# Changing a minibinder against a VRR-NUC domain-containing protein

Target sequence: MATKEGRVQKYAKERFEALGGLVRKLSYEGRSGAPDLLVILPRGVIWFVEVKKDENTKPDPHQLREHERFRKRGANVFVVGSFKQVDKLIEHYYI

Starting binder: SELISFTLILLAKLIRGLTKYVTTKDGYDTLVKITDNVLENMGTKQGVLNAFDNAKQFIKDSNFPDKDKKKMLKITEKLKQEFKKEFIDN

Folding the sequences together gives this model.
């Protein structure tokens, strides 16, 4: 059964791959709060992407703490909960 | 900080540092090999150390110019040492 979150994740994967990107689901599934996806795009762009079922669903406090730790070390961490947010991520931060 | 989170950050730094040398499909494929090997082995400290050593070997075996290989190997070793400082050395 496809969930709302699963549909957003699938769309994100398809869009990133269409850009020539490598998308890897992090198999350690946020056990330490790690984001859902590692995305390697052309020109060496590397994103960590957390996927939520909708735009109103926020990362839990543990995930927020780990996102901050990633960002403090210079990693690009993004949260998307809709097709529109995926499109905007690409439009604003890649293109 | 946990092993996995720190290793993912080091991987991102590694790929960012190496990507400036990538101008060919072979170069991109080398970055993919490095990425996949880290992801497969990052569950243990020894696995991460092995993954950095494998990354060096992938670079050595690639078609990058020798001058670029030297710089890429230096970047890889620096990040391996960052890992060792965090999880191995006291």
């Amino acid at each position: 059964m496809a969930t709302k979150e699963g549909r957003v994740q699938k769309y994100a994967k398809e869009r990133f791959e269409a850009l020539g990107g490598l998308v890897r689901k992090l198999s350690y599934e946020g056990r330490s709060g790690a984001p859902d996806l590692l995305v390697i795009l052309p020109r060496g762009v590397i994103w960590f992407v957390e996927v939520k079922k909708d735009e109103n669903t926020k990362p839990d406090p543990h995930q927020l703490r780990e996102h901050e730790r990633f960002r403090k070390r210079g990693a690009n961490v993004f949260v998307v909960g809709s097709f529109k947010q995926v499109d905007k991520l690409i439009e604003h931060y890649y293109i | 900080s946990e092993l996995i989170s720190f290793t993912l950050i080091l991987l991102a730094k590694l790929i960012r540092g190496l990507t400036k040398y990538v101008t060919t499909k072979d170069g991109y494929d080398t970055l993919v090999k490095i990425t996949d090997n880290v992801l497969e082995n990052m569950g243990t400290k020894q696995g991460v150390l092995n993954a950095f050593d494998n990354a060096k070997q992938f670079i050595k075996d690639s078609n990058f110019p020798d001058k670029d290989k030297k710089k890429m190997l230096k970047i890889t070793e620096k990040l391996k040492q960052e890992f060792k400082k965090e999880f191995i050395d006291n």

All structures and binding effects here are computed, not measured.

## E to D at position 2, L to H at 8, E to P at 40

In the binder's first helix, L8 rests on target L26, F48 and F70, while E2 grazes target R69. Binder E40 has no lasting contact. Does binding rise?

Prediction: No, it falls sharply, with no reliable pose. Polar histidine probably suits this hydrophobic patch poorly, and proline may break helix 2. The starting design remains the incumbent, the best so far and the parent of each mutant until bettered.

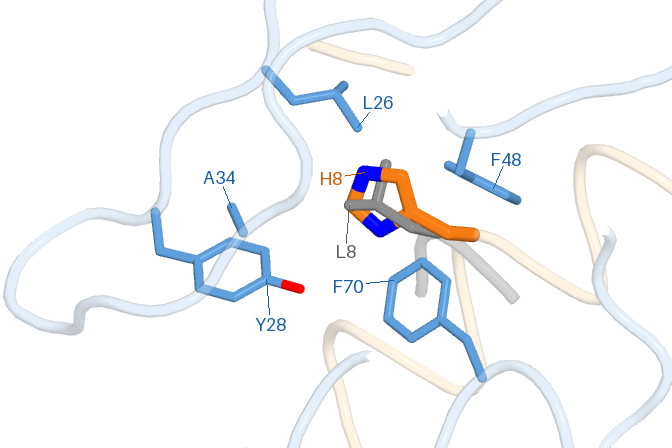
L to H at position 8 (old side chain gray, new orange) beside target L26, F48 and F70 (blue). Only one of the repeated predictions is pictured each time, with dashes for its possible hydrogen bonds; a bond that most other predictions lack is treated as absent in the text.

## E to S at position 2, S to L at 5, T to V at 76

Binder E2 grazes target R69, S5 meets target F70, and T76 lacks a steady partner. Any binding penalty?

Prediction: None; it's a large bonus, and this mutant becomes the incumbent. L5 touches target R69 and F70, while S2 and V76 hold no contact. Leucine's larger nonpolar surface is the likeliest cause, though it is not tested alone.

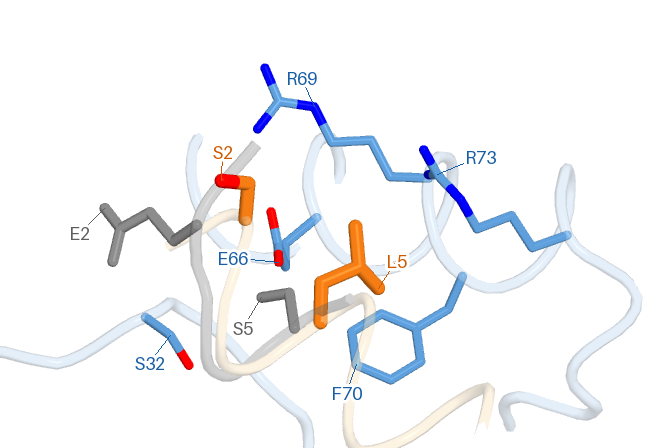
S to L at position 5 and E to S at 2, near target R69 and F70.

## L to I at position 5, Y to S at 28, T to E at 35

Binder L5 covers target R69 and F70. In helix 2, binder Y28 skims target G20, G21 and L22, and T35 meets target L22. How does binding fare?

Prediction: Greatly impaired, with uncertain placement. Glutamate may bring an unwelcome charge to a nonpolar contact.

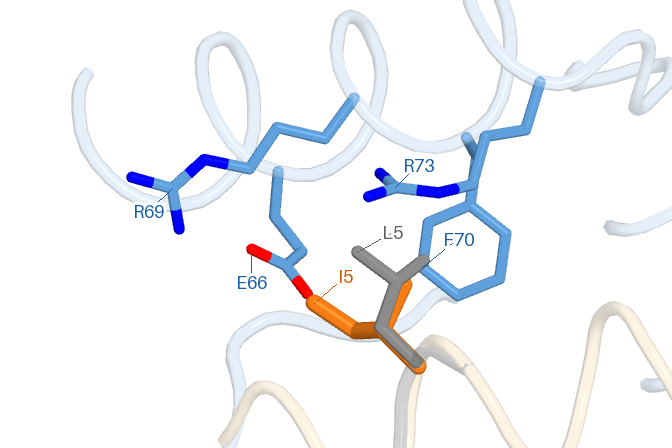
L to I at position 5, overlaid on the incumbent's pose, near target R69 and F70.

## S to E at position 2, A to N at 12, K to P at 45

Of these binder residues, only A12 has a steady partner, target I46. Does binding increase?

Prediction: No, it drops steeply, and no clear pose emerges. Asparagine may be too large and polar here, or proline may disrupt helix 3.

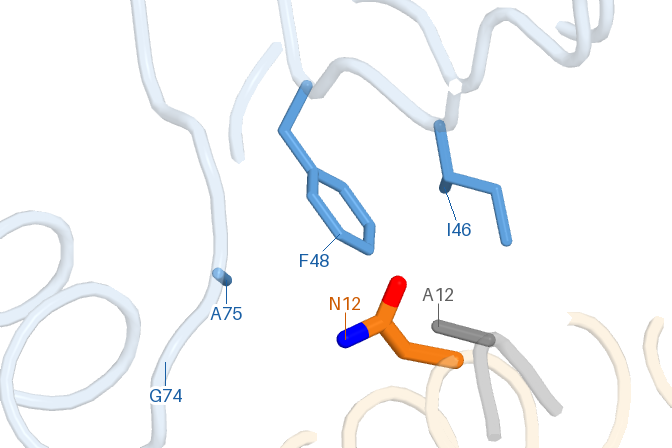
A to N at position 12, near target I46 and F48.

## I to K at position 4, M to V at 42

Binder I4 and loop residue M42 both lean on target Y28, and I4 also meets target S32. Any cost to binding?

Prediction: Yes, a heavy one, with docking unresolved. Charged lysine and shorter valine may cover the aromatic ring less well.

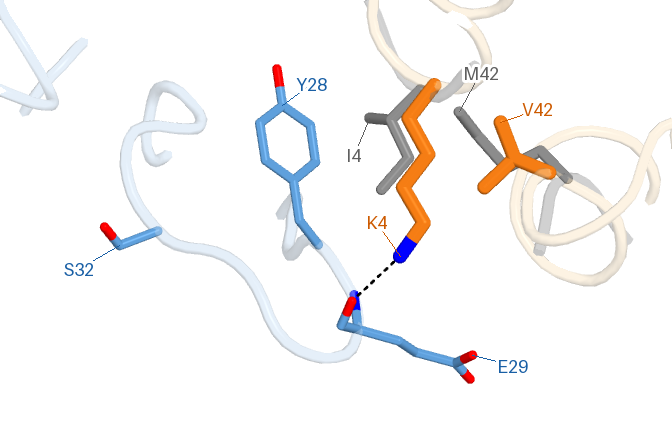
I to K at position 4 and M to V at 42, near target Y28.

## L to W at position 5, L to F at 11, Y to M at 28

Binder L5 contacts target R69 and F70. Binder L11 brushes target L38, as binder Y28 does target G20, G21 and L22. What happens to binding?

Prediction: It is severely impaired, without a dependable pose. Two added aromatics may crowd helix 1.

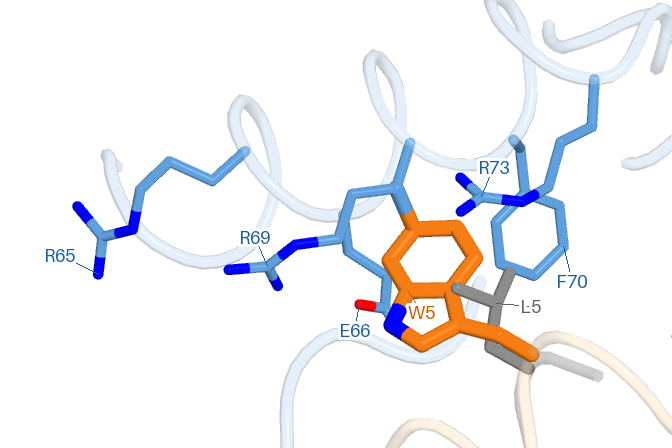
L to W at position 5, near target R69 and F70.

## S to E at position 2, F to I at 87

Neither binder residue steadily touches the target. Does binding rise?

Prediction: Yes, it rises, and this mutant is the new incumbent. E2 forms a salt bridge with target R69, while I87 has no lasting contact. Elsewhere, binder E86 pairs with target R73, and target Y28 gains binder L8 but loses binder M42. The charge pairs plausibly help, but neither change is isolated.

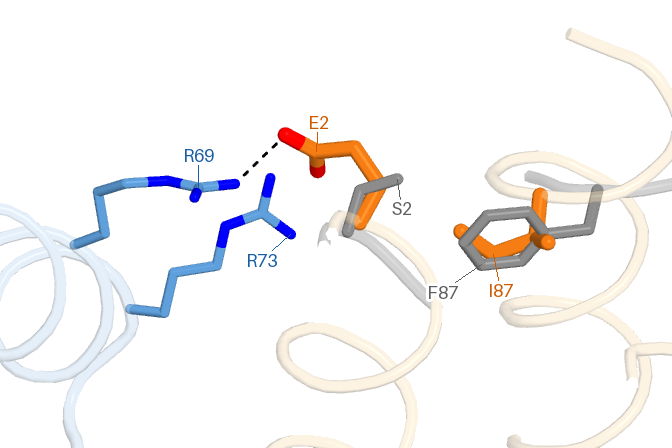
S to E at position 2 and F to I at 87, with target R69 and R73.

## E to D at position 2, D to E at 36

Binder E2 and D36 form salt bridges with target R69 and R24, respectively. Any binding penalty?

Prediction: Yes, a large one, although both bridges survive. Binder L8 loses target Y28 and A12 loses target F48, while helix 2 gains contacts with target G20 and L38. Altered side-chain lengths may shift the binder off its best packing.

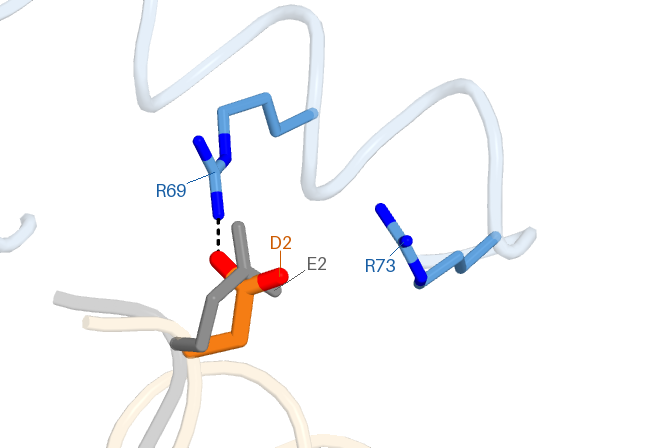
E to D at position 2, near target R69.

## L to S at position 5, T to S at 19

Binder L5 lies against target R69 and F70, and T19 against target G44. What is the binding outcome?

Prediction: Strongly impaired binding. S19 keeps its contact, S5 hydrogen-bonds to target E66 and binder R16 to target G74's backbone, but E2's salt bridge disappears. The hydrogen bonds apparently cannot replace that bridge and leucine's packing.

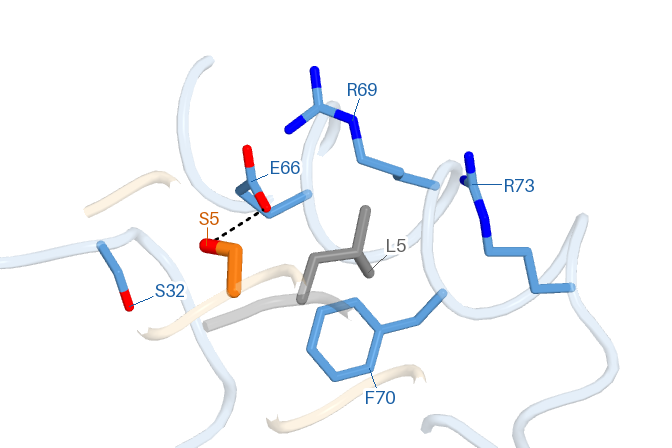
L to S at position 5, near target E66 and F70.

## L to F at position 5, L to Y at 8, I to Y at 9

These binder residues all press on target F70, and between them on target L26, Y28, F48, R69 and R73. Does binding strengthen?

Prediction: No, it weakens greatly, with no settled pose. Three rings probably overfill this closely packed site.

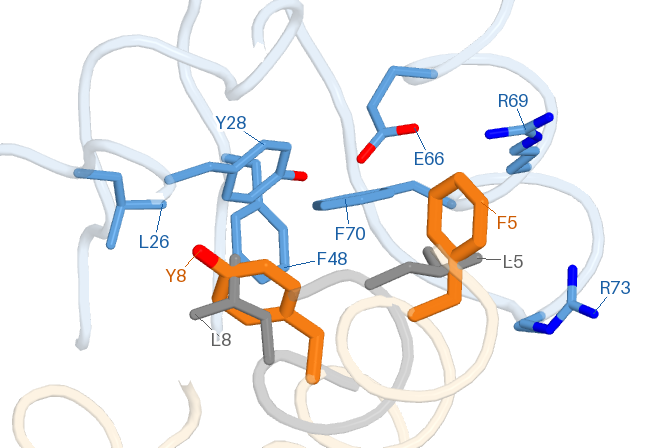
L to F at position 5 and L to Y at 8, near target F48 and F70.

## E to Q at position 2, Y to T at 28

Binder E2 pairs with target R69, and binder Y28 grazes target L22. Any price in binding?

Prediction: Yes, a penalty. Q2 only brushes target R69, and T28 has no steady partner. Losing the negative charge is a plausible cause.

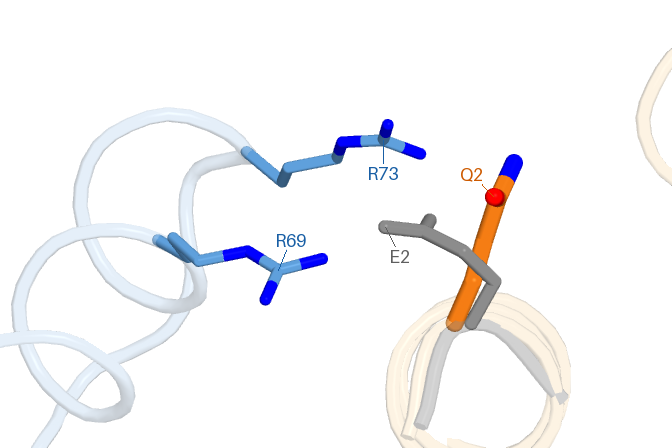
E to Q at position 2, near target R69.

## L to F at position 8, T to N at 19, Y to S at 28

Binder L8 nestles among target L26, Y28, F48 and F70. Binder T19 meets target G44, and binder Y28 skims target L22. How does binding respond?

Prediction: It is badly impaired, and placement is unclear. Phenylalanine, though hydrophobic, may not fit leucine's space.

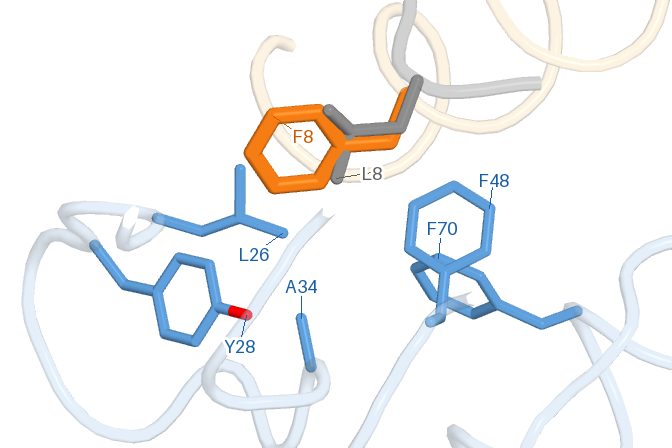
L to F at position 8, near target L26, F48 and F70.

## E to Q at position 2, Y to G at 28, L to F at 39

Binder E2 bridges to target R69, binder Y28 brushes target L22, and L39 rests on target R24 and L26. Does binding go up?

Prediction: No, it falls far, with no trustworthy pose. Lost charge, a looser helix 2 and added bulk could each contribute.

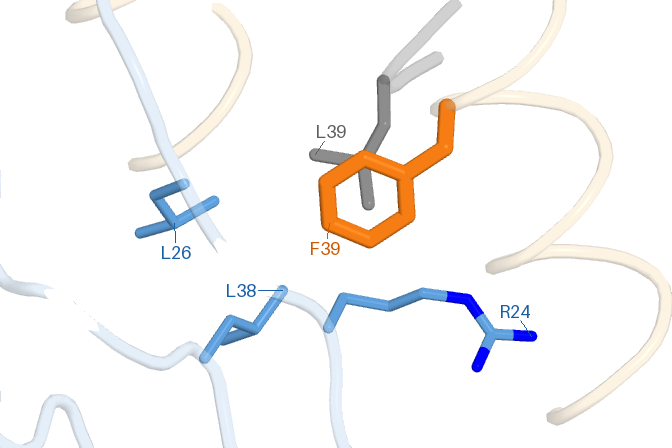
L to F at position 39, near target R24 and L26.

## L to G at position 5, D to T at 36, E to Y at 86

Binder L5 covers target R69 and F70, while D36 and E86 pair with target R24 and R73. Any binding penalty?

Prediction: Yes, a severe one, with docking uncertain. Removing a hydrophobic side chain and two acids probably strips several anchors at once.

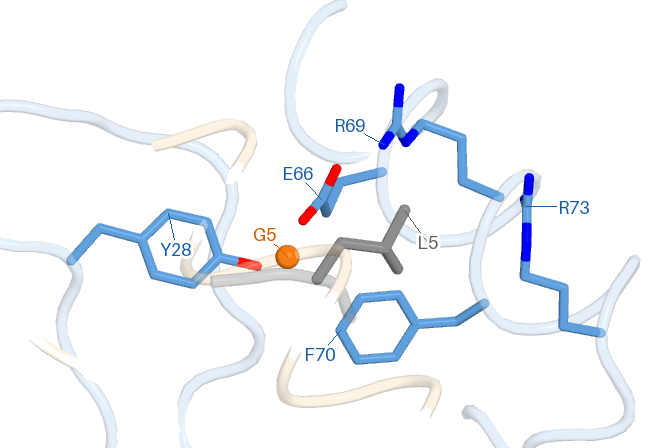
L to G at position 5, near target R69 and F70.

## A to D at position 12, T to G at 35, L to W at 39

Binder A12 sits against target I46 and F48, and L39 against target R24 and L26. Binder T35 skims target L22, L38 and I40. What becomes of binding?

Prediction: It is heavily impaired, with no convincing pose. Burying aspartate would be costly, glycine may destabilise the helix, and tryptophan may clash.

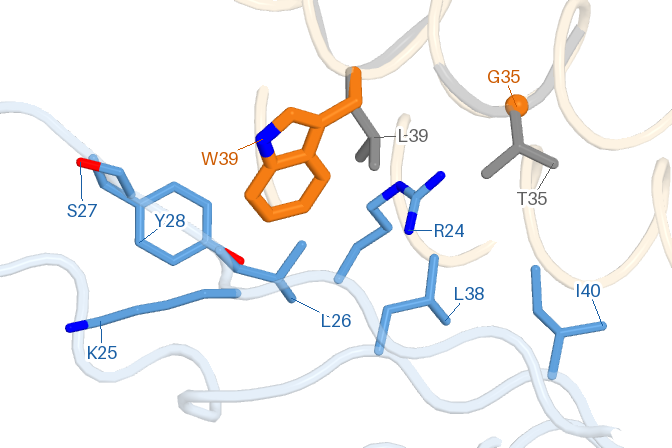
L to W at position 39 and T to G at 35, overlaid on the incumbent's pose, near target R24, L26 and L38.

## L to V at position 5, R to H at 16

Binder L5 spans target R69 and F70, while R16 grazes target G44 and I46. Does binding improve?

Prediction: No, it declines sharply. V5 keeps only target F70, and binder L8 loses target Y28, though H16 hydrogen-bonds to target G44's backbone. Valine may lack the necessary reach.

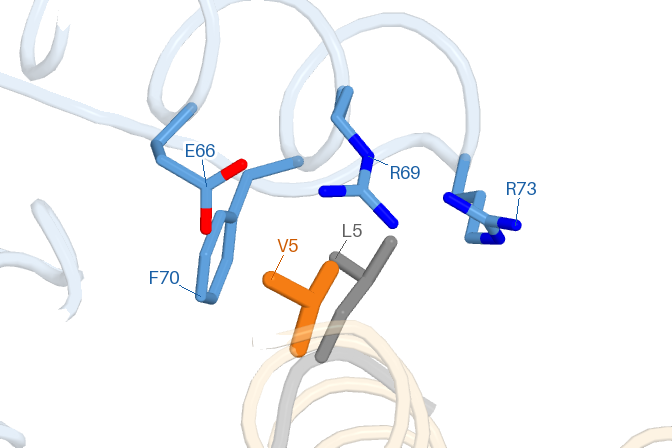
L to V at position 5, near target R69 and F70.

## L to S at position 5, F to L at 6, I to M at 9

Together, these binder residues cover target R69, F70 and R73. Any cost to binding?

Prediction: Yes, a steep one, leaving the pose undetermined. Less nonpolar surface on this helix face is a likely reason.

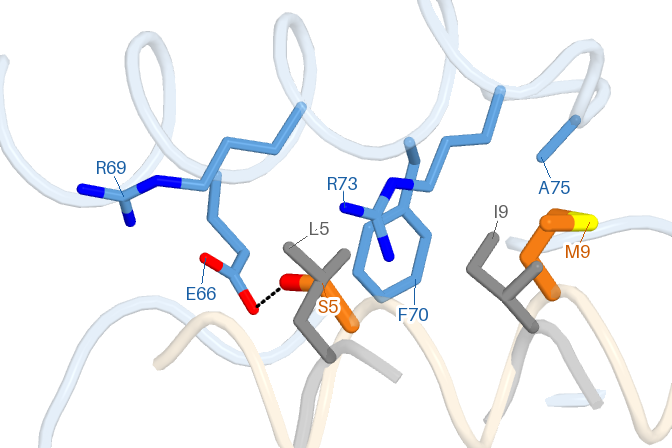
L to S at position 5 and I to M at 9, near target F70 and R73.

## I to M at position 4, I to E at 9

Binder I4 touches target Y28, and I9 touches target F70 and R73. How does binding fare?

Prediction: Greatly impaired, without reliable placement. Despite the nearby arginine, glutamate probably replaces isoleucine poorly against an aromatic ring.

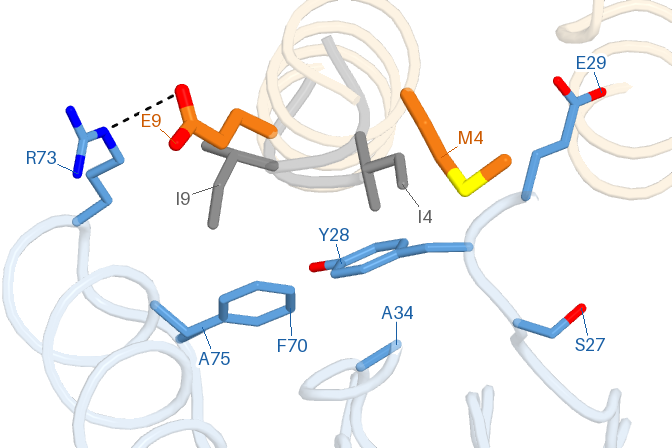
I to M at position 4 and I to E at 9, near target Y28, F70 and R73.

## The best design and what this target wants

The final incumbent carries S to L at position 5, T to V at 76 and F to I at 87, with position 2 back at E. It has a confidently modelled interface and is predicted to bind far better than the start.

Final binder: SELILFTLILLAKLIRGLTKYVTTKDGYDTLVKITDNVLENMGTKQGVLNAFDNAKQFIKDSNFPDKDKKKMLKIVEKLKQEFKKEIIDN

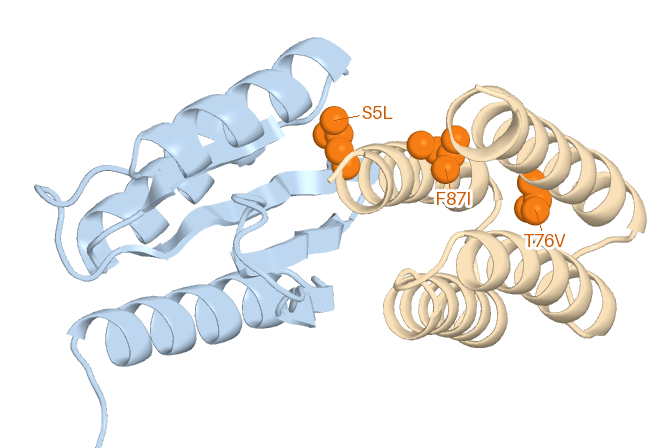
The final complex, target pale blue and binder pale orange, with side chains differing from the start as orange spheres.

The predictions favor a hydrophobic face on binder helix 1: leucines at 5 and 8 against target F70, flanked by I4, F6 and I9, with small A12 against target I46 and F48. Binder I15, T19, V32 and L39 extend the packing. They also favor acids of suitable length, with binder E2, D36 and E86 pairing with target R69, R24 and R73.

They disfavor polar or charged groups on that hydrophobic face, aromatic bulk at binder positions 5, 8, 9 and 39, shorter side chains at 5, and proline or glycine introduced into helices. Because every mutant combines changes, these preferences remain inferences.